The target is a bacterial DUF1905 domain-containing protein.

Target sequence: MRYNLRGKVWIYPGEAAWRFVNVSKQAARDIKENFGDSRRGFGSIPVTVKVGKTIWNTSIFPDSRSGTYLLPLKKEVRVEEGILAGKQLRYALTIRT

Starting antibody Fv, with heavy (HC) and light (LC) chains each numbered sequentially: VH: QVQLVQSGAELKKPGSSVKVSCKASGYTPLFQLINWVKQAPGQGLEWIGRIDLNSGTTHYNQDFKDKATLTVDKSTNTAYMELSSLRSEDTAVYYCARQFLRYLGDWGQGTLVTVSS VL: DIQMTQSPSTLSASVGDRVTITCKASENIDDDLSWYQQKPGKAPKLLIYGASNLQTGVPSRFSGSGSGTDFTLTISSLQPDDFATYYCGQNYDTPITFGQGTKVEVK

Here is the predicted structure of the unmutated complex.
Amino acid sequence: MRYNLRGKVWIYPGEAAWRFVNVSKQAARDIKENFGDSRRGFGSIPVTVKVGKTIWNTSIFPDSRSGTYLLPLKKEVRVEEGILAGKQLRYALTIRT
Amino acid sequence: QVQLVQSGAELKKPGSSVKVSCKASGYTPLFQLINWVKQAPGQGLEWIGRIDLNSGTTHYNQDFKDKATLTVDKSTNTAYMELSSLRSEDTAVYYCARQFLRYLGDWGQGTLVTVSS
Amino acid sequence: DIQMTQSPSTLSASVGDRVTITCKASENIDDDLSWYQQKPGKAPKLLIYGASNLQTGVPSRFSGSGSGTDFTLTISSLQPDDFATYYCGQNYDTPITFGQGTKVEVK
């Protein structure tokens, strides 16, 4: 299942200035309902992400405060694709089963 | 920057219990997961379990589910680990560690629990 | 449970040496492997997260590599401050498990 998503990039203060985007509420509900078997410890879900030309593997992490998932954006991807805090990011998620 | 300050060393008799505290301070708006790790004298690291400081949700290593009870006081941002029915093999340094994403980046100073008659 | 096996258990080295420690997971853990340094009487200190990322404040002589099941910590030129015990740990799945440790000691 591939999700084509958009979200505003934000900076987590303090932790090496990590950048995140929240998975949309609609996609998060669908992922929770359909991919429970893909969960690892702590409720994270392995994914493949595509932004522009860059494809990488990571995980999305449950965010109980928003009821969605956080996608961490590692520095090398942000540099390669010009990802900037405060801007909308278009990305694709594929759940790894 | 997160700091974890643990309660002081404990000397206990067999059969008693002990409650170790871990106060989290500093900036922590996300990933409020406190893990507990045992290190017996001269030994490696053994994961006991973790607790979410916000929800109180726990996960235990099966080997410790009848030994350890994890709780939280959300008002003081303090995690607790209680060890029950203490025996000599429970003598160890116990660490709390904060999880950010999948790694344990911030560690408390450790609490030595000594069990002897 | 995912078992983590470190090699060697003990390593004798001199200042300036290139030191390599390996860690093998019993099943795929992607890159969810961390390296910790511990000195006697002190808490473990995170060095490397996500197999290859240096934690803030860790000297650049430390590097990590690997994915899947086979991982390596390298110290390019050993310094006196680097004599310590090193642990790998996985948090891909619960329970969190650690390697048995590698003691790096003066030759």

All structures and outcomes here are computed predictions, and none has been tested by experiment.

Candidate 1 combines HC L30T, F31Y and F100L and ranks far worse than the starting design. The original side chains cover a largely aromatic patch of the target: HC L30 lies against target W10, Y12 and L70, HC F31 against F20, F61 and L70, and HC F100 against Y12, E15, W18 and F20. Shrinking or adding polarity to these side chains plausibly weakens the packing, but the candidate has no reliable pose in which to check this.

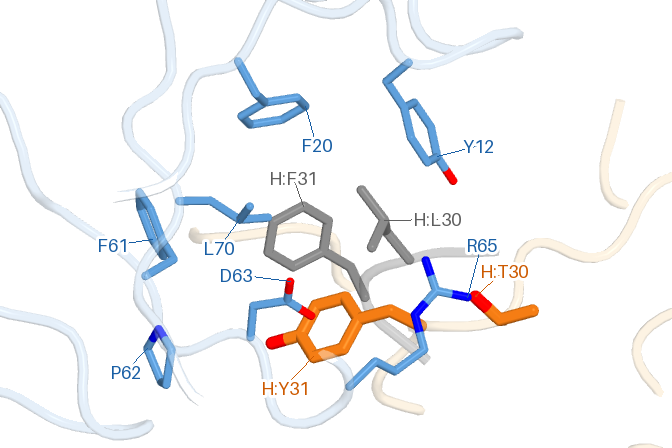
HC L30T and F31Y, overlaid on the earlier pose near target Y12, F20, F61 and L70, with old side chains gray, new ones orange and target residues blue. The close-ups each come from a single predicted structure, whose polar contacts are dashed; some don't hold up in repeat predictions, and the text doesn't count them.

Candidate 2 carries HC T28D, P29S and R102H with LC N53S, and it ranks better. In CDR-H1, HC D28 hydrogen-bonds to and packs against target Y12, which threonine only grazed, while HC S29 gives up proline's Y12 packing and backbone bond to R65. In CDR-H3, HC H102 keeps arginine's contacts with target S44 and F61 but not its bond to S59. LC position 53 stays clear of the target. The carboxylate's hold on Y12 may contribute, and all four substitutions enter the parent sequence, the running best on which later candidates are built.

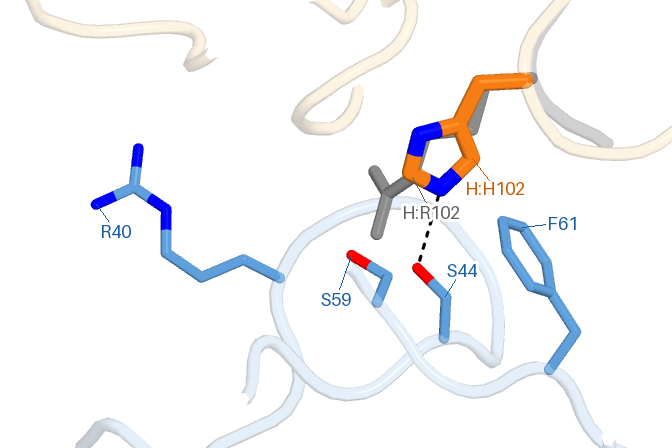
HC R102H beside target R40, S44, S59 and F61.

Candidate 3, with HC F100V, L101F and Y103R in CDR-H3, ranks far worse and yields no dependable pose. In the parent sequence, HC F100 and L101 share target W18 and F20, and HC Y103 hydrogen-bonds to W18. Moving bulk between neighbors and adding a charge may spoil a closely fitted surface.

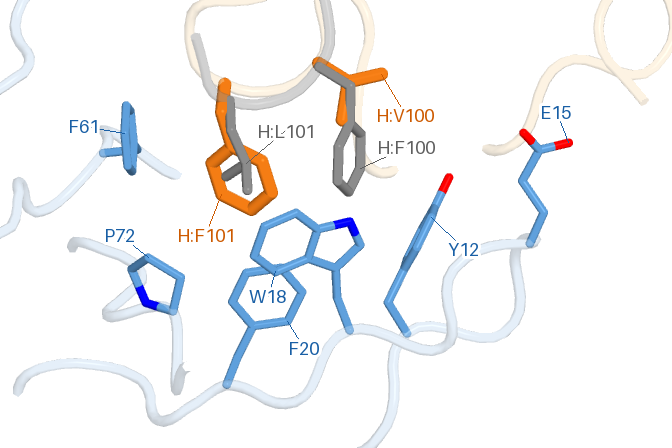
HC F100V and L101F near target Y12, W18, F20 and F61.

Candidate 4 introduces HC F31L, T57R and H102F with LC Y49D. It ranks far worse, with an uncertain placement on the target. The substitutions remove the rings that HC F31 sets against target F20 and L70 and that framework residue LC Y49 sets against W18. Phenylalanine also cannot make the hydrogen bond from HC H102 to S44. HC T57 had no stable contact to lose.

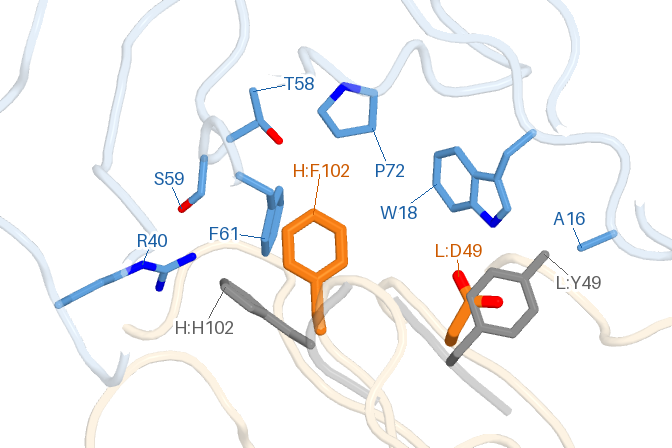
HC H102F and LC Y49D near target A16, W18, S59 and F61.

Candidate 5 makes the substitutions HC T57D, LC T94G and LC I96V and ranks better. HC position 57 and LC position 96 lack steady contacts before and after, and LC position 94 merely trades a light touch on target G41 and F42 for one on R39. The contacts do not explain the gain. All three substitutions join the parent sequence.

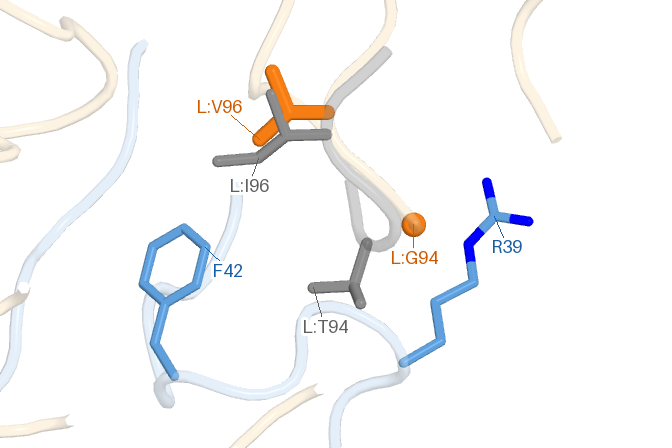
LC T94G and I96V near target R39 and F42.

With HC L101I, LC E27T and LC D30Q, candidate 6 ranks far worse. HC I101 meets target W18, F20 and F61 just as leucine did, but the neutral CDR-L1 replacements give up salt bridges to R39 and R96. The LC D31 bridge to K74 and the HC H102 bond to S44 also disappear. Lost charge pairing along this basic part of the target is a plausible cause.

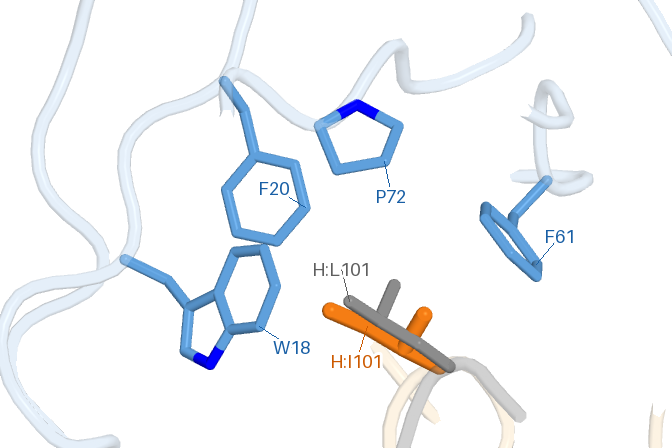
HC L101I among target W18, F20, F61 and P72.

Candidate 7 pairs HC D28T and H102S with LC D30E and Y92E, and ranks far worse. LC E30 preserves the salt bridge to target R96, and LC E92 adds one to R40. However, HC T28 lets go of Y12, and the small HC S102 neither packs well on F42 and F61 nor bonds to S44. The added charge pair apparently cannot offset these losses.

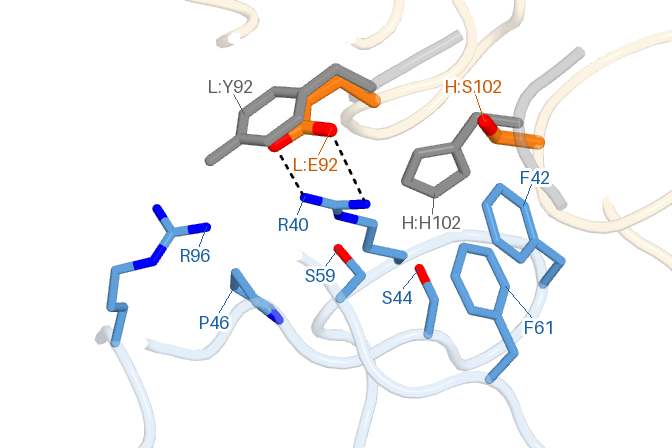
HC H102S and LC Y92E near target R40, F42, S44 and F61.

Candidate 8 contains HC D28L and L30W with LC E27D and D30L; it ranks far worse. The larger HC W30 reaches target W10 and hydrogen-bonds to D63. Meanwhile, HC L28 cannot bond to Y12, the shorter LC D27 loses its bridge to R39, and LC L30 only rests against R96. Extra nonpolar surface seems a poor exchange for these polar interactions.

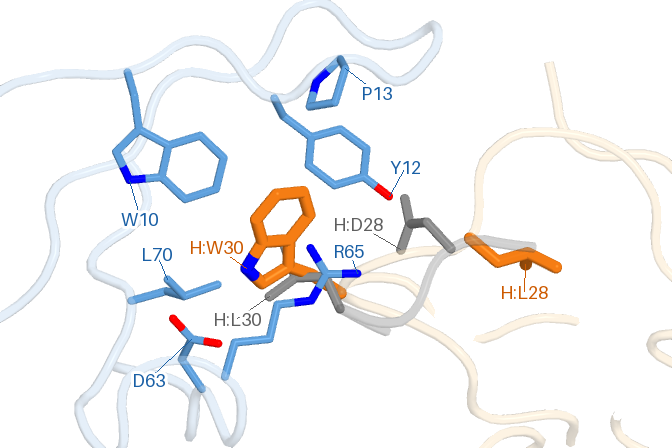
HC D28L and L30W near target W10, Y12, D63 and R65.

Candidate 9, bearing HC G105S, LC Q55H and LC N91A, ranks better. In CDR-L2, LC H55 hydrogen-bonds to target E15, which glutamine only brushed, and HC S105 comes into slight contact with it. HC Y103 now also bonds to and packs against E15, while HC R98 loses its salt bridge there. LC A91 gives up most of asparagine's contact with F42. The new hydrogen bonds around the glutamate may underlie the gain, and the parent sequence takes on all three substitutions.

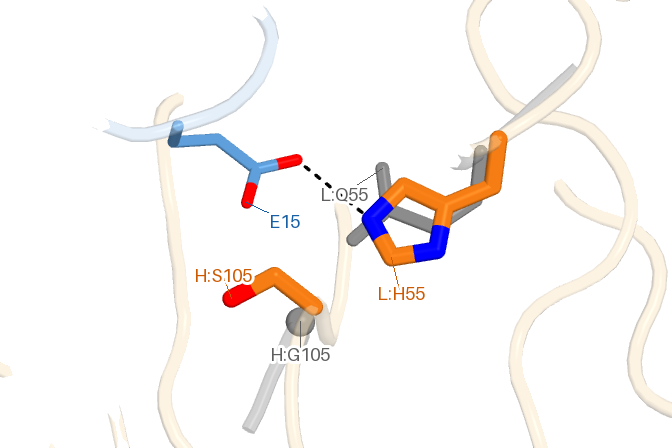
LC Q55H and HC G105S beside target E15.

Candidate 10 combines HC F100N with LC Y92G and P95Q and ranks far worse. The small, polar HC N100 keeps none of phenylalanine's packing on target Y12, E15, W18 and F20, and both LC H55 and HC Y103 release E15. The two CDR-L3 positions had little contact to lose, and neighboring LC D93 gains backbone partners at F42 and G43. The vacated aromatic site is the likeliest cause.

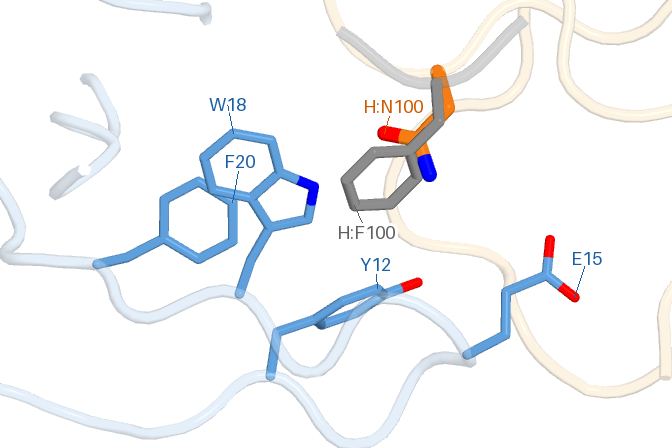
HC F100N near target Y12, E15, W18 and F20.

For candidate 11, the substitutions are LC H55Y, D93E and G94K, and the result ranks far worse. LC E93 and K94 replace largely idle residues, forming a salt bridge to target R39 and a hydrogen bond to the S38 backbone, respectively. LC Y55, however, fails to keep histidine's bond to E15, and HC Y103 loses E15 too. This suggests that E15 matters more than the new CDR-L3 contacts.

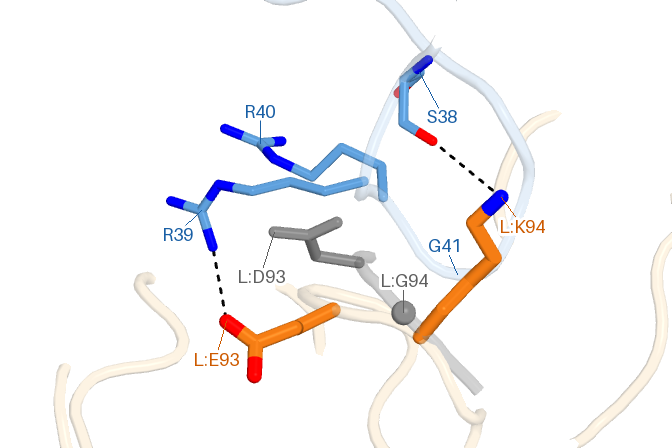
LC D93E and G94K near target S38, R39, R40 and G41, with the earlier binder overlaid on the new pose.

Candidate 12 carries HC F31I with LC D30Y and Y49I. It ranks far worse. Neither isoleucine holds the contacts of the ring it replaces, with target F61 and L70 for HC F31 and with A16 and W18 for LC Y49. LC Y30 exchanges the R96 salt bridge for a hydrogen bond and packing, and the bonds to E15 are lost. Hydrophobicity alone appears insufficient where a flat ring had been packing.

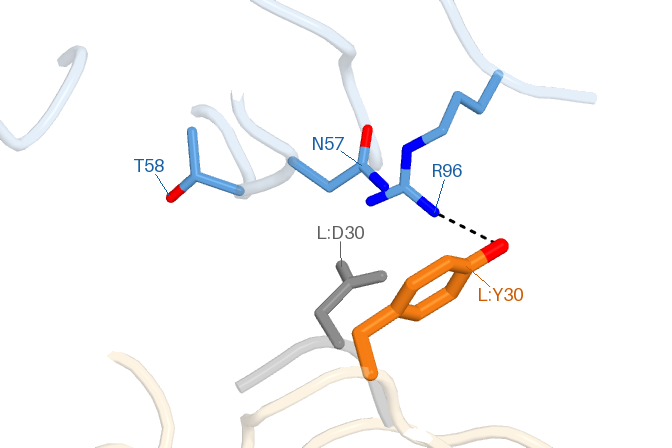
LC D30Y beside target N57, T58 and R96.

Candidate 13, with HC L30W and F100P and LC D31N and P95A, ranks far worse and cannot be placed with confidence. Proline removes the HC F100 ring and constrains the CDR-H3 backbone, while asparagine removes the charge that LC D31 pairs with target K74. Either could be costly, as could the added bulk at HC position 30 beside Y12 and L70. LC P95 made no steady contact.

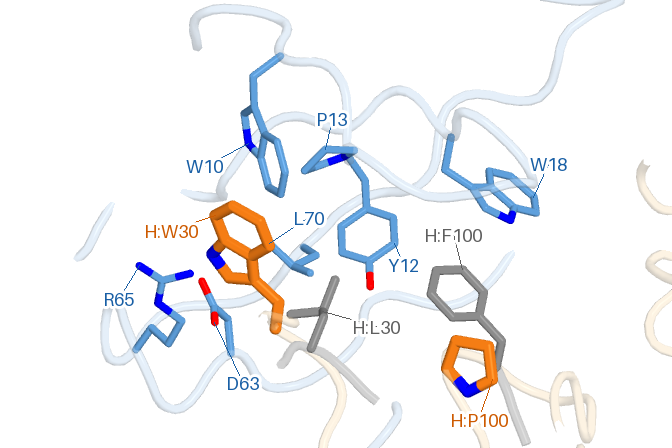
HC L30W and F100P near target W10, Y12, W18 and L70.

Candidate 14 introduces HC D28V, L30R and F100H with LC P95W, and ranks far worse. HC V28 loses target Y12. HC R30 gains a salt bridge to D63 but leaves L70 and sits near the like charge of R65. HC H100 retains only Y12, suggesting that a smaller, polar ring cannot fill phenylalanine's site. The bonds to E15 also go, and LC W95 finds no partner.

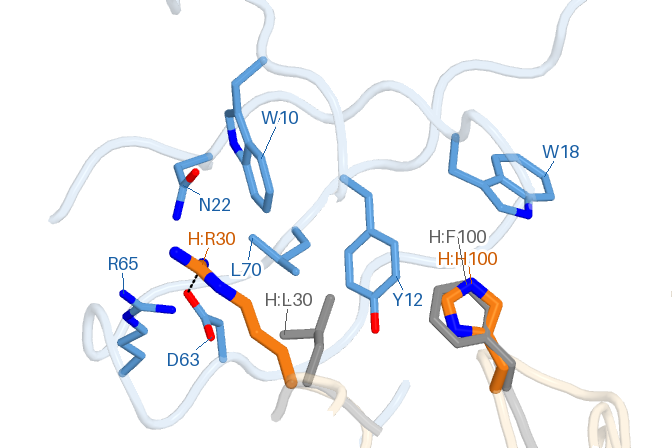
HC L30R and F100H near target Y12, W18, D63 and R65.

Candidate 15 makes the substitutions LC H55Q, A91N, D93K and G94T and ranks far worse. With glutamine restored at LC position 55, neither it nor HC Y103 holds target E15, and HC F31 slips off F61. The CDR-L3 positions have at most marginal contacts before and after, although LC K93 brings a positive charge near R40. The result again points to the value of bonding E15.

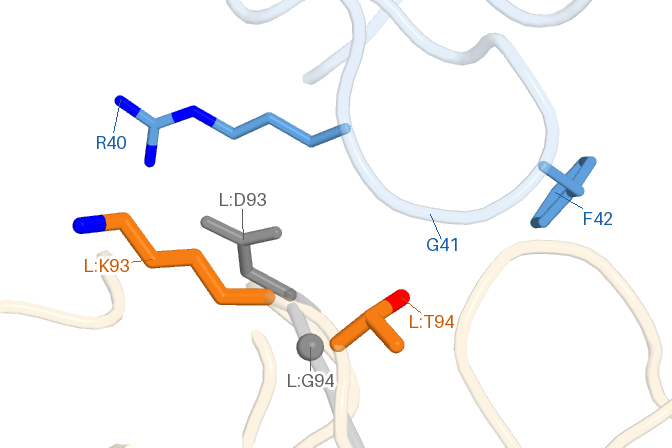
LC D93K and G94T near target R40, G41 and F42.

With HC L30F, LC D31P and LC A91I, candidate 16 ranks worse. HC F30 adds target W10 to leucine's contacts, but HC F100 loses its packing on E15 and F20. LC P31 lies against N57 and T58 in place of the K74 salt bridge, and LC I91 drops a faint contact with F42. The peripheral gains seem not to repay the lost charge pair and central packing.

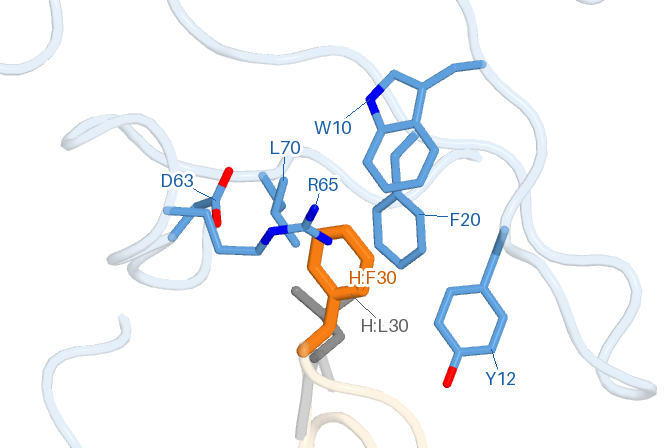
HC L30F near target W10, Y12 and L70.

Candidate 17 combines HC L101I with LC D30N, S52T and Y92Q; it ranks worse. HC I101 keeps leucine's partners and adds target P72, although HC F100 loses F20 and HC Y103 loses its bond to E15. LC N30 trades the R96 salt bridge for a hydrogen bond to N57, and the other two positions shed only slight contacts. As in candidate 6, isoleucine accompanies a neutral LC position 30, so their effects cannot be separated.

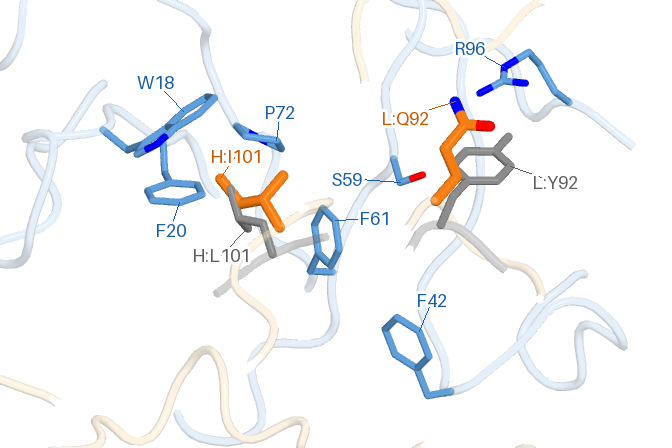
HC L101I and LC Y92Q near target W18, F20, F42, F61 and P72.

Candidate 18 contains HC L30F and H102S with LC H55Q, and ranks worse. HC F30 extends to target W10 and R65, but HC S102 loses the S44 bond and most of its F61 contact. LC Q55 only grazes E15, which HC F100 and Y103 also release. The two histidines' interactions probably outweigh the broader CDR-H1 packing.

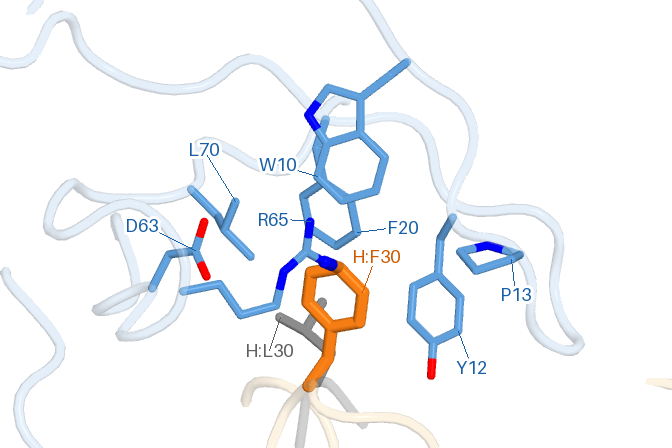
HC L30F near target W10, Y12, R65 and L70.

The best design overall is candidate 9, which ranks far better than the start and has a confidently predicted interface. It carries HC T28D, P29S, T57D, R102H and G105S with LC N53S, Q55H, N91A, T94G and I96V.

Final sequence: VH: QVQLVQSGAELKKPGSSVKVSCKASGYDSLFQLINWVKQAPGQGLEWIGRIDLNSGDTHYNQDFKDKATLTVDKSTNTAYMELSSLRSEDTAVYYCARQFLHYLSDWGQGTLVTVSS VL: DIQMTQSPSTLSASVGDRVTITCKASENIDDDLSWYQQKPGKAPKLLIYGASSLHTGVPSRFSGSGSGTDFTLTISSLQPDDFATYYCGQAYDGPVTFGQGTKVEVK

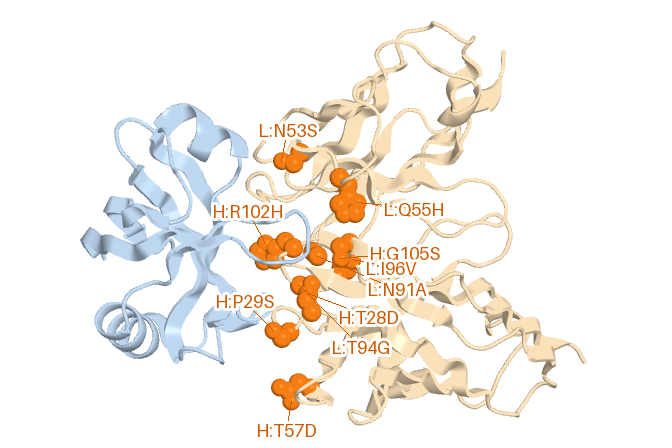
The final complex, with the target pale blue, the binder pale orange and side chains that differ from the start as orange spheres.

Because every candidate changes several residues, the preferences of individual positions remain inferences. The predictions favor a hydrophobic core over target Y12, W18, F20, F61 and L70, built from phenylalanines at HC positions 31 and 100 and leucines at HC positions 30 and 101. LC Y49 adds a ring against W18, and HC R50 packs on F42. Around this core, they favor specific polar partners: aspartate at HC position 28 for target Y12, histidine at HC position 102 for S44, and LC H55 with HC Y103 for E15. Aspartates at LC positions 30 and 31 complement target R96 and K74.

The predictions disfavor smaller or more polar replacements for the core rings, extra bulk at HC position 30, removal of the CDR-L1 charges and changes that release E15. Added contacts at the edge, such as those with target W10, R39 or R40, are not expected to compensate for losing these interactions.